Q: The target is a DUF2789 domain-containing protein from Saccharospirillum, and the binder is an antibody Fv with a heavy chain (HC) and a light chain (LC).

Target: MLTLQPDMKTLFEQLGLDSSPEAMEAFFGNHTLDPDEDVSEADFLSFEQRLTLARMRDEDAEWAEVVDTMETLLHKH

Starting design: VH: QVQLVQSGAEVKKPGASVKVSCKGSGYTSTNYFMHWVRQAPGQRLEWIGEIDAFSGTTYYNQKFKGRVTLTVDISASTAYMELSSLRSEDTAVYYCARSDIYSPDGEPRWVWGQGTLVTVSS VL: DVVMTQSPLSLPVTPGEPASISCRSSQSNLNKRRLIQLNWYLQKPGQSPQLLIYGVSNRYSGVPDRFSGSGSGTDFTLKISRVEAEDVGVYYCMQYNYYTSTFGQGTKVEIK

Predicted structure:
Amino acid sequence: MLTLQPDMKTLFEQLGLDSSPEAMEAFFGNHTLDPDEDVSEADFLSFEQRLTLARMRDEDAEWAEVVDTMETLLHKH
Amino acid sequence: QVQLVQSGAEVKKPGASVKVSCKGSGYTSTNYFMHWVRQAPGQRLEWIGEIDAFSGTTYYNQKFKGRVTLTVDISASTAYMELSSLRSEDTAVYYCARSDIYSPDGEPRWVWGQGTLVTVSS
Amino acid sequence: DVVMTQSPLSLPVTPGEPASISCRSSQSNLNKRRLIQLNWYLQKPGQSPQLLIYGVSNRYSGVPDRFSGSGSGTDFTLKISRVEAEDVGVYYCMQYNYYTSTFGQGTKVEIK
């Protein structure tokens, strides 16, 4: 397995989401998690997307930082 | 449409290994899990494991851990399952099945290969 | 280890009759944040399995309205409101979770 660069753009790509700066900004503007929910509970993500995020967070420290950042950005409403 | 075409039937002796291929076609990204499932004659479906095609990360049924290796060749759009130390109990039809990580309509896309018969006999 | 238990294992039906298949999971609390999906598959004679129902109750595209799924916790049900000849085959429930995926034993539906 080749190690992918852990960053937000690559995370969006792995989730099958449009990863342009404009699309990522829209994603965070259009979706909210309650402060006590984690991203693997987000009902606006598919089961497979949520599974991917949970596994990445548990299995790789650099990816966990990226997933934590995504979660933090989703809490900011 | 995504289609999965598997390699042909194999006959193996106990103790050997087998490597089954599963070639995908269609306009698709690498955002999918490839599952492997087997079915012994007259028996239930049994999940072997899955591989995340994007990252190459694998998840195995503990029953097969240590004997099974899942891989993906992205450039060839082909997934592989290798099962080692074969026994007669491993005689089964082996299926690959793709589940997409994202679908625009929110519906999971599950596509199955046609199956590959692996016969293990002395 | 998750065990999925189906009942009945054999279900002979007359065309036009309803059919009901139950599926029970040994573990509802395997649960990296409740990352559990319950699916139903049909394997028609001589064919690869095909998805019927995902996420307990959602019909996959192209699946007739006569199929419905329900349930919660550890107990799930697939119903066919009126069985047709083309519905024969083996029905499997599957729990897809963070750690593993597990199929039930299968329920063979056949015309009597």
């Amino acid at each position: 397995m080749l190690t992918l660069q852990p960053d937000m753009k690559t995370l969006f790509e792995q989730l099958g989401l449009d990863s342009s700066p404009e699309a990522m900004e829209a994603f965070f503007g259009n979706h909210t998690l309650d402060p006590d929910e984690d991203v693997s509970e987000a009902d606006f993500l598919s089961f497979e997307q949520r599974l991917t995020l949970a596994r990445m967070r548990d299995e790789d420290a650099e990816w966990a930082e990226v997933v934590d950042t995504m979660e933090t950005l989703l809490h900011k409403h | 449409q995504v289609q999965l075409v598997q390699s042909g039937a194999e006959v193996k002796k106990p103790g050997a290994s087998v490597k089954v291929s599963c070639k995908g076609s269609g306009y698709t990204s690498t955002n999918y899990f490839m599952h492997w499932v087997r079915q012994a004659p007259g028996q239930r479906l049994e999940w072997i494991g899955e591989i995340d095609a994007f990252s190459g990360t694998t998840y195995y049924n503990q029953k097969f851990k240590g004997r099974v290796t899942l891989t993906v060749d992205i450039s060839a759009s082909t997934a592989y399952m290798e099962l080692s130390s074969l026994r007669s109990e491993d005689t089964a039809v082996y299926y690959c099945a793709r589940s997409d990580i994202y679908s625009p309509d929110g519906e999971p896309r599950w596509v199955w290969g046609q199956g590959t018969l692996v016969t293990v006999s002395s | 280890d998750v065990v999925m238990t189906q009942s009945p294992l054999s279900l002979p039906v007359t065309p036009g009759e309803p059919a009901s298949i139950s599926c029970r999971s040994s573990q509802s609390n395997l649960n990296k944040r409740r990352l559990i999906q319950l699916n139903w598959y049909l394997q028609k004679p001589g064919q690869s399995p095909q998805l019927l129902i995902y996420g307990v109750s959602n019909r996959y595209s192209g699946v007739p309205d006569r199929f419905s799924g329900s349930g919660s916790g550890t107990d799930f049900t697939l119903k066919i409101s009126r069985v047709e000849a083309e519905d024969v085959g083996v029905y499997y429930c599957m729990q897809y979770n963070y750690y593993t995926s597990t199929f039930g034993q299968g329920t063979k539906v056949e015309i009597k």

How does this design sit on the target?

A: Every structure and outcome here comes from prediction rather than measurement. Numbering is sequential along each chain, and residues without HC or LC belong to the target.

LC L35, LC Q37 and LC Y96 gather around a hydrophobic patch formed by the target's helical F47 and L51. Nearby, HC F33 and HC I101 rest against E48, HC E50 forms a salt bridge with R55, and HC Y59 hydrogen-bonds to E59. HC N31, HC D52 and HC F54 cover the region around Q14, while LC R33 pairs with D38.

Q: With that as the reference, what does LC L35→M do in CDR-L1?

A: It performs about the same in silico. Methionine keeps leucine's contacts with F47, R50 and L51 and adds S40, so either hydrophobic side chain seems to suit the patch. Leucine stays.

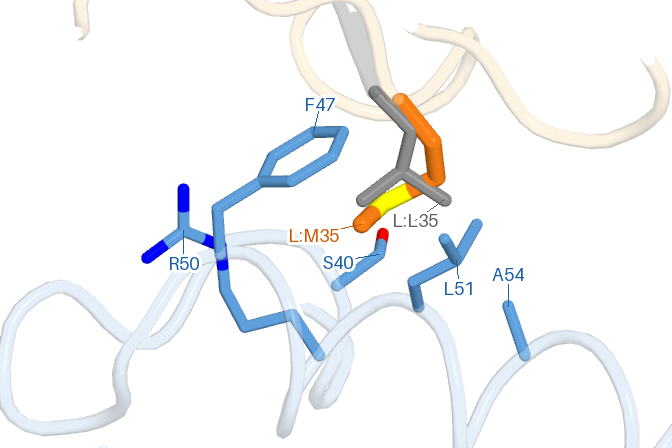
LC L35→M, with the old side chain gray, the new one orange and target residues, including F47, R50 and L51, blue. Each close-up shows one of several predicted models, with close polar atoms joined by dashes; a bond that most other predictions lack is treated as absent in the text.

Q: And LC L35→K?

A: This mutant is expected to reduce affinity. Lysine only grazes E41 and F47, and a new contact between LC K32 and E41 does not compensate. Since methionine is tolerated, the likely trouble is placing a charge against a nonpolar surface.

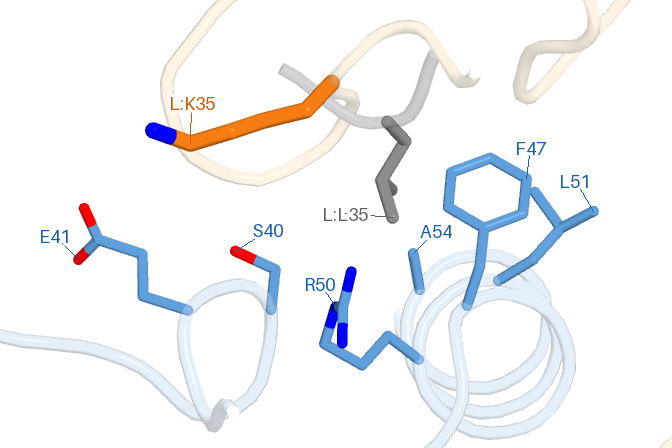
LC L35→K with target E41, F47, R50 and L51.

Q: What about LC N97→S in CDR-L3?

A: It outperforms the reference in silico and takes its place. Asparagine only brushes L51 and R55, and serine is similarly peripheral to those and F47, so the contacts do not explain the gain. A smaller residue may fit the loop better.

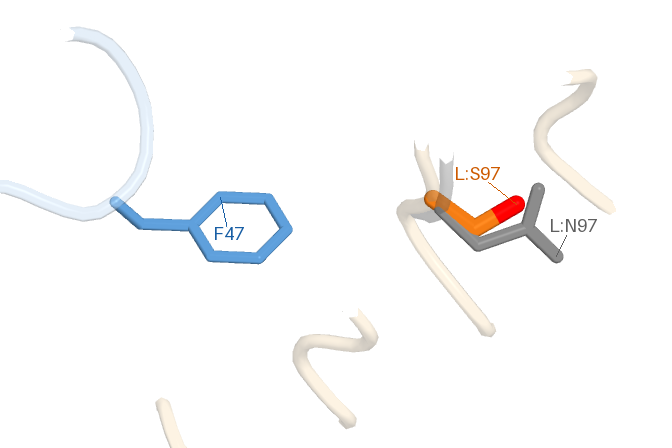
LC N97→S with target F47.

Q: How does the neighboring LC Y98→L fare?

A: It is expected to enhance affinity and is carried forward. Leucine retains the packing against L51 and R55 and the backbone hydrogen bond to R55, but gives up tyrosine's contacts with A54 and D58. Meanwhile, LC Y99 settles against R55 and hydrogen-bonds to D58 and E59. The shorter side chain plausibly makes room for its neighbor.

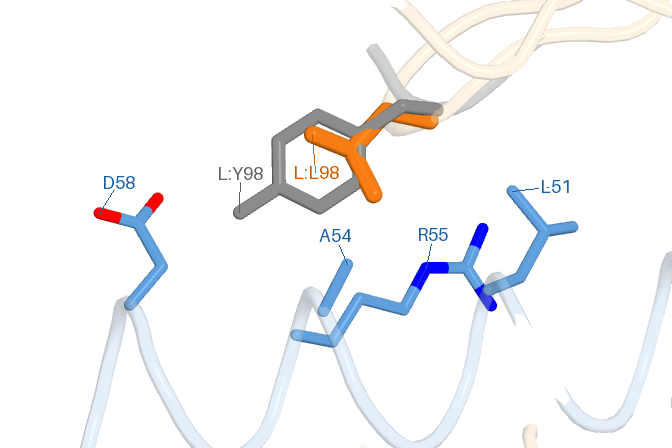
LC Y98→L with target L51, A54, R55 and D58.

Q: What happens with HC T57→W in CDR-H2?

A: Predicted affinity is about level, so threonine stays. Where threonine hardly reaches E59, tryptophan lies against R55, M56 and W63. However, LC Y99 loses its R55 packing and its hydrogen bond to E59, so the gains and losses may cancel.

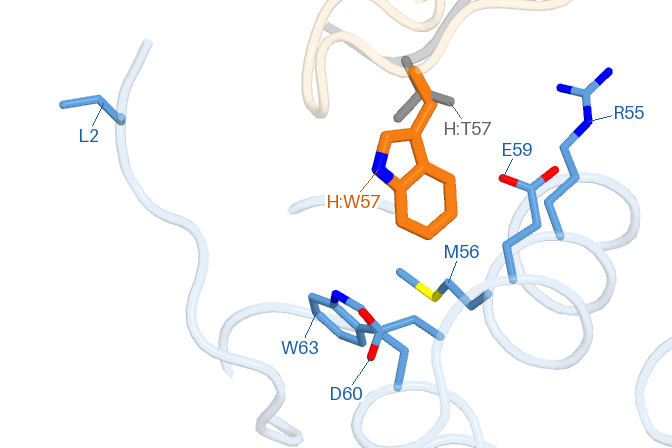
HC T57→W with target R55, M56, E59 and W63.

Q: And HC Y102→T in CDR-H3?

A: It roughly matches the reference in silico and is not kept. Tyrosine covers G16, L17 and Q49, whereas threonine only skims that area. The ring's packing apparently contributes little.

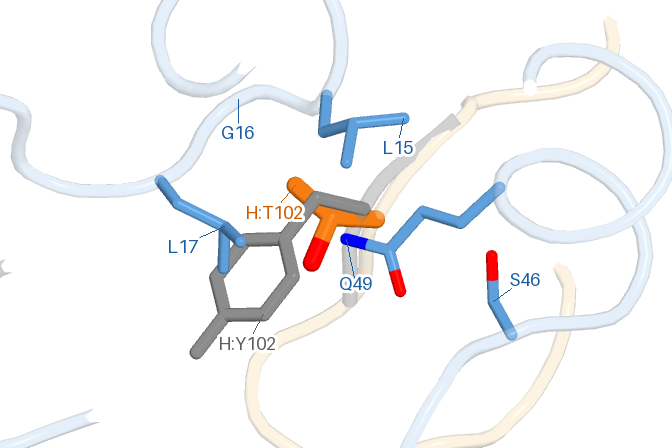
HC Y102→T with target G16, L17 and Q49.

Q: What does HC Y102→I do?

A: Again, little change in affinity is expected, and tyrosine stays. Isoleucine retains only the contact with G16. With aromatic, small polar and branched hydrophobic residues all comparable, this position looks permissive.

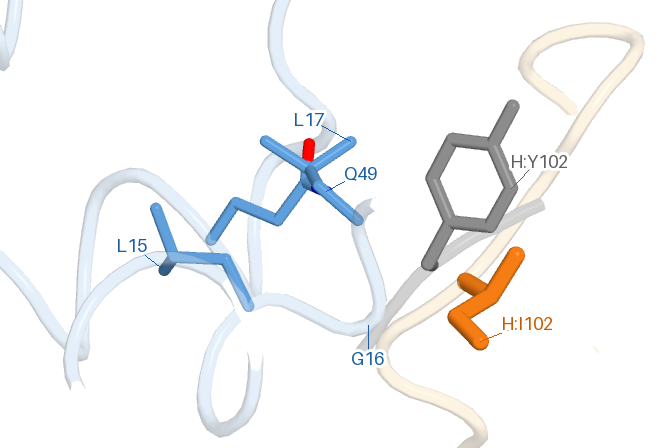
HC Y102→I with target L15, G16, L17 and Q49.

Q: How about LC Y96→H in CDR-L3?

A: The mutant ties with the reference in silico and is set aside. Histidine still presents a ring to F47 and L51 but loses the packing and hydrogen bond with E48. LC L98 also slips from L51 and R55, and LC Y99 from R55. Covering the hydrophobic patch may matter more here than bonding to E48.

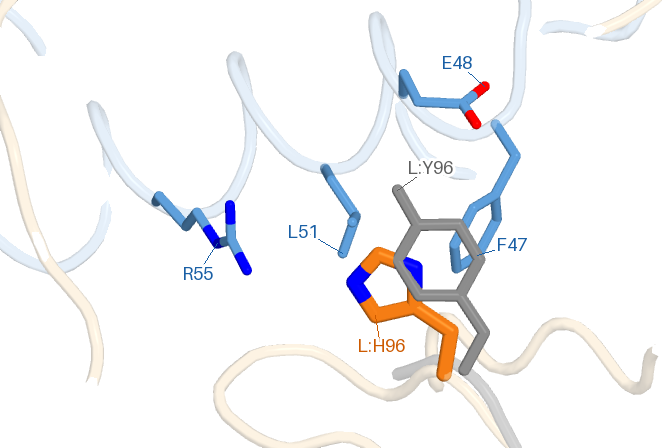
LC Y96→H with target F47, E48, L51 and R55.

Q: What comes of LC R33→L in CDR-L1?

A: Expected affinity hardly moves, so arginine remains. Its salt bridges to D38 and E41 and its hydrogen bond to the D36 backbone vanish, and leucine finds no lasting partner. LC L35 also loses F47. LC R34, though, gains packing against E41 and a backbone hydrogen bond to R50, suggesting that the loop can compensate.

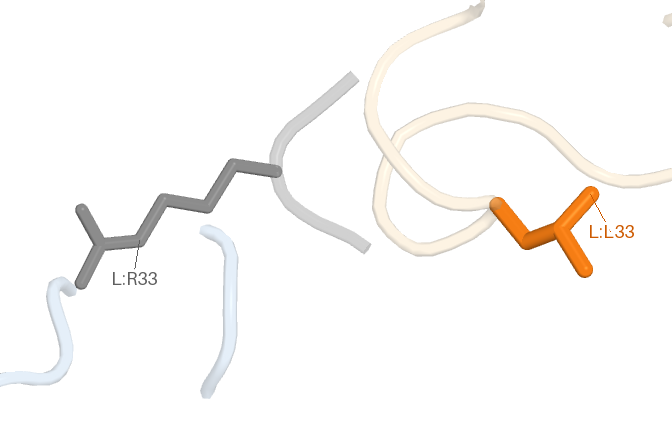
LC R33→L, with the old binder laid onto the new pose and no target residue near enough to draw.

Q: And LC Y99→K in CDR-L3?

A: It underperforms in silico. Lysine makes a salt bridge with D58, whereas tyrosine hydrogen-bonds to both D58 and E59 and leans on R55. The bond from LC Y96 to E48 goes too. Other mutants tolerate some of these losses, so their combination may be what a matching charge cannot repay.

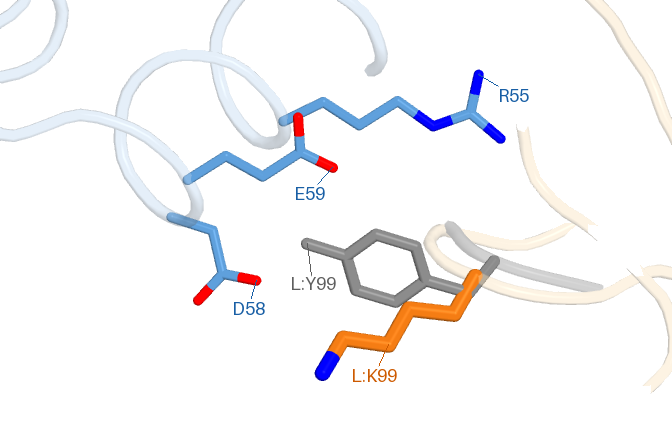
LC Y99→K with target R55, D58 and E59.

Q: What is the result of LC L98→R?

A: It is expected to reduce affinity sharply. Arginine keeps L51 and the backbone bond to R55, reaches A54 and forms a salt bridge with D58, but no longer packs against R55. LC Y99 loses R55 and E59, and LC Y96 its bond to E48. Like the original tyrosine, arginine may compete with LC Y99 for space, and it also brings a charge close to the positive R55.

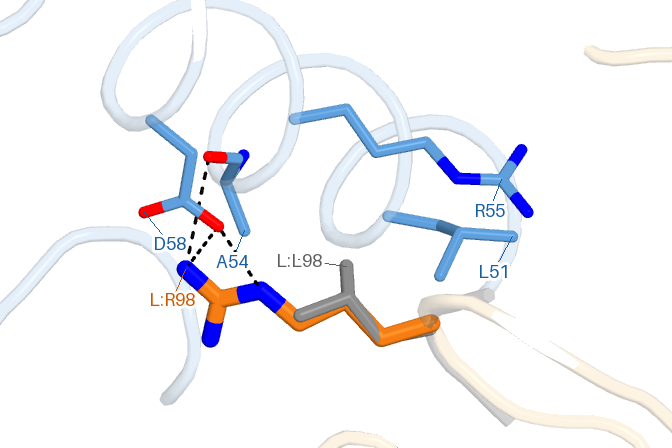
LC L98→R with target L51, A54, R55 and D58.

Q: How does HC F33→M in CDR-H1 compare?

A: This change underperforms the reference in silico. Phenylalanine presses against E48 and L51, while methionine makes only glancing contact with T52 and R55. LC Y96 again loses its bond to E48. A flat, rigid ring probably fills this space better than a flexible chain.

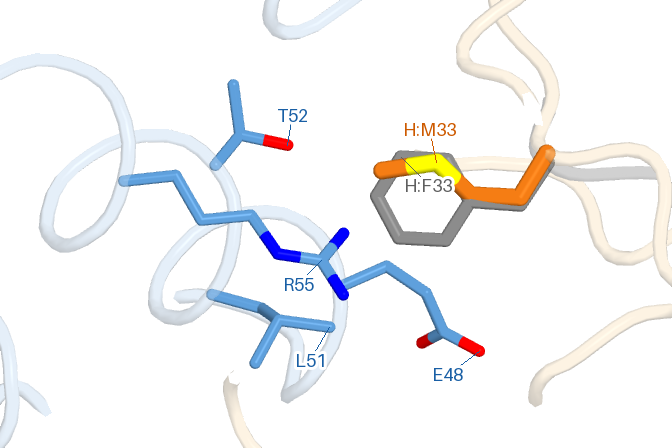
HC F33→M with target E48, L51, T52 and R55.

Q: What about LC R33→K?

A: No real shift in affinity is predicted, and arginine is retained. Lysine preserves the salt bridges to D38 and E41 but not the bond to the D36 backbone. A positive charge complements this acidic stretch, although the leucine mutant suggests it is optional.

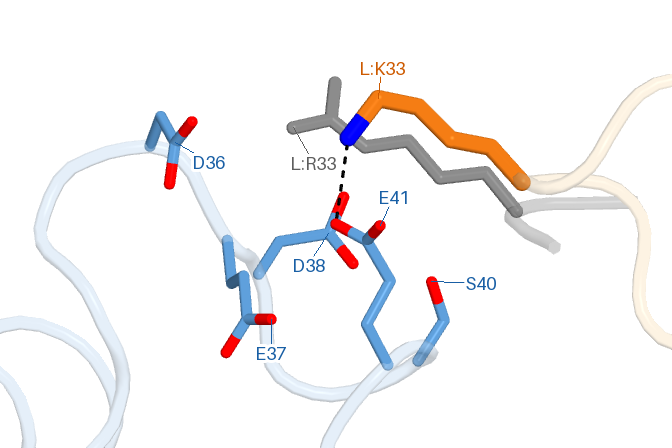
LC R33→K with target D36, D38 and E41.

Q: And LC S97→W?

A: Reduced affinity is expected. Like serine, tryptophan scarcely meets F47, L51 and R55, but LC Y96 loses its bond to E48, and LC L98 and LC Y99 come away from R55. LC Y96→H tolerates those same losses, so they are an incomplete explanation. Serine ranks above both asparagine and tryptophan, which suggests that bulk strains the loop.

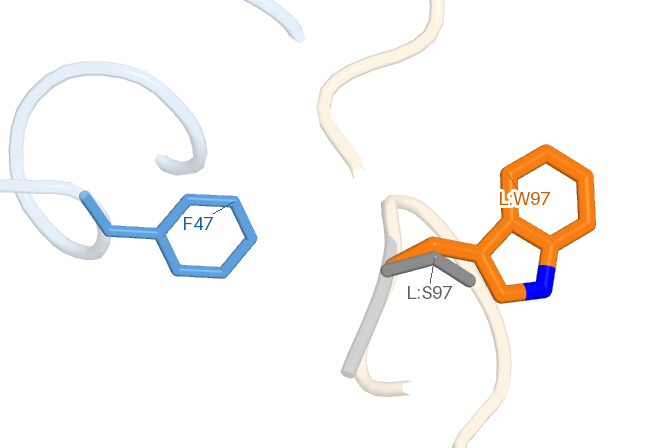
LC S97→W with target F47.

Q: What does HC S103→Y do in CDR-H3?

A: It outperforms in silico and becomes the reference. Serine has no stable contact with the target, whereas tyrosine lies against S46 and E48 and hydrogen-bonds to E48. The ring seems to span a gap that serine cannot, adding both packing and a polar partner for the glutamate.

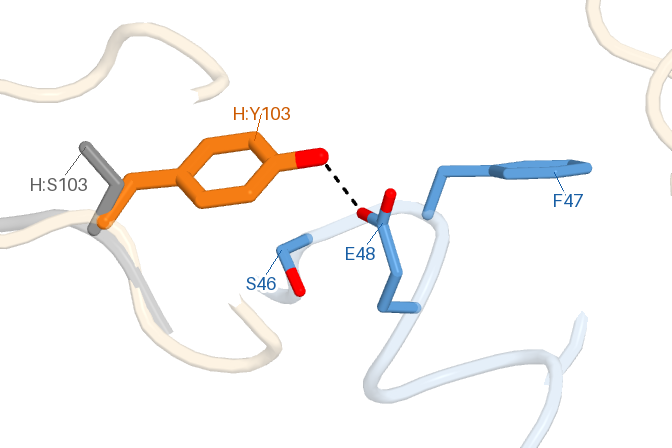
HC S103→Y with target S46, F47 and E48.

Q: How does LC K32→H in CDR-L1 fare?

A: It is on a par with the reference in silico, so lysine stays. Lysine only grazes S40 and E41, and histidine makes no persistent contact. LC R33 loses its bond to the D36 backbone, which again looks dispensable.

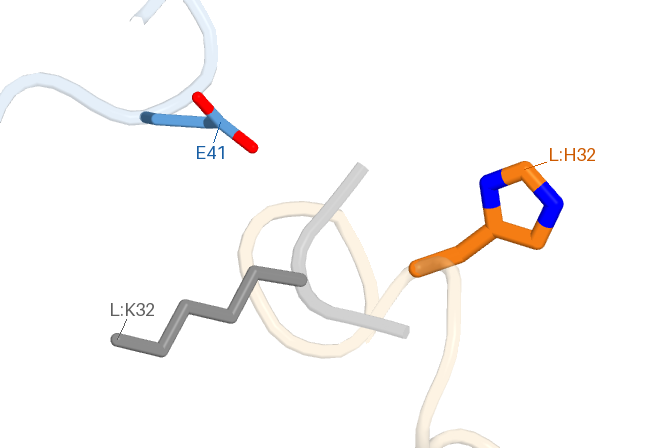
LC K32→H with target E41.

Q: And HC S99→Y in CDR-H3?

A: This mutant underperforms by a wide margin in silico. Neither residue does more than brush E48, and HC Y103 loses its packing there. That alone hardly explains so large a drop, but a bulky ring at the base of the loop may distort it.

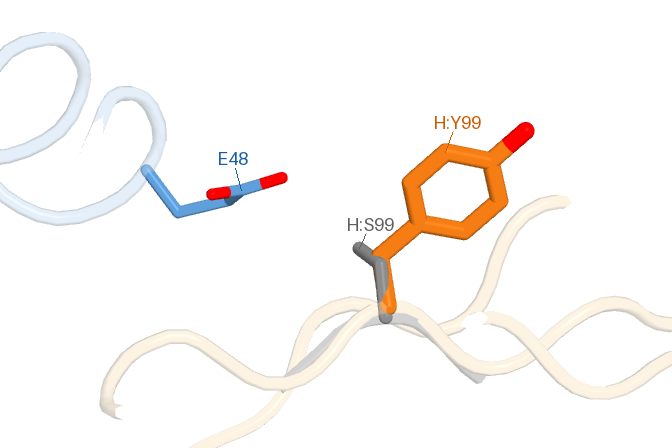
HC S99→Y with target E48.

Q: Which design comes out best overall?

A: The one carrying LC N97→S + LC Y98→L + HC S103→Y, which far outperforms the starting design in silico and has a confidently predicted interface.

Final design: VH: QVQLVQSGAEVKKPGASVKVSCKGSGYTSTNYFMHWVRQAPGQRLEWIGEIDAFSGTTYYNQKFKGRVTLTVDISASTAYMELSSLRSEDTAVYYCARSDIYYPDGEPRWVWGQGTLVTVSS VL: DVVMTQSPLSLPVTPGEPASISCRSSQSNLNKRRLIQLNWYLQKPGQSPQLLIYGVSNRYSGVPDRFSGSGSGTDFTLKISRVEAEDVGVYYCMQYSLYTSTFGQGTKVEIK

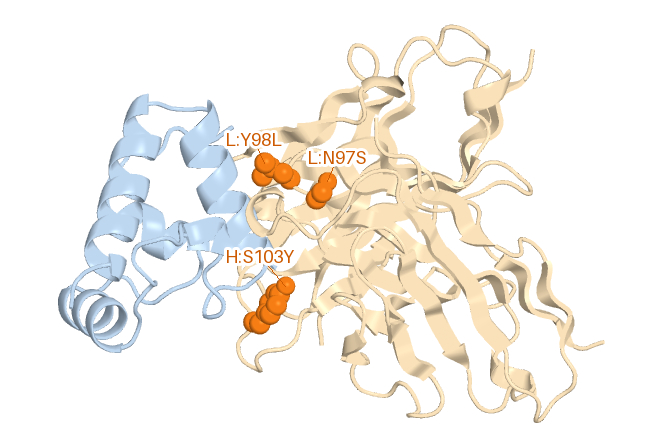
The whole final complex, with the target pale blue, the binder pale orange and side chains that differ from the start as orange spheres.

Q: So what does this target want from a binder?

A: The predictions favor hydrophobic and aromatic cover along the helical surface from F47 to E59. That means leucine or methionine at LC 35, a ring at LC 96, leucine at LC 98 and phenylalanine at HC 33. Tyrosines at HC 103 and LC 99 supply hydrogen bonds to the target's acidic residues. The contacts of HC E50, HC Y59 and HC I101, and those around Q14, persist in the final design, though no mutant tests them.

The predictions also favor small serines at LC 97 and HC 99, probably for loop shape, and allow latitude at HC 57, HC 102, LC 32 and LC 33. They argue against large aromatics in place of those serines, methionine at HC 33, and positive charges at LC 35, LC 98 or LC 99, even where a salt bridge to D58 is on offer.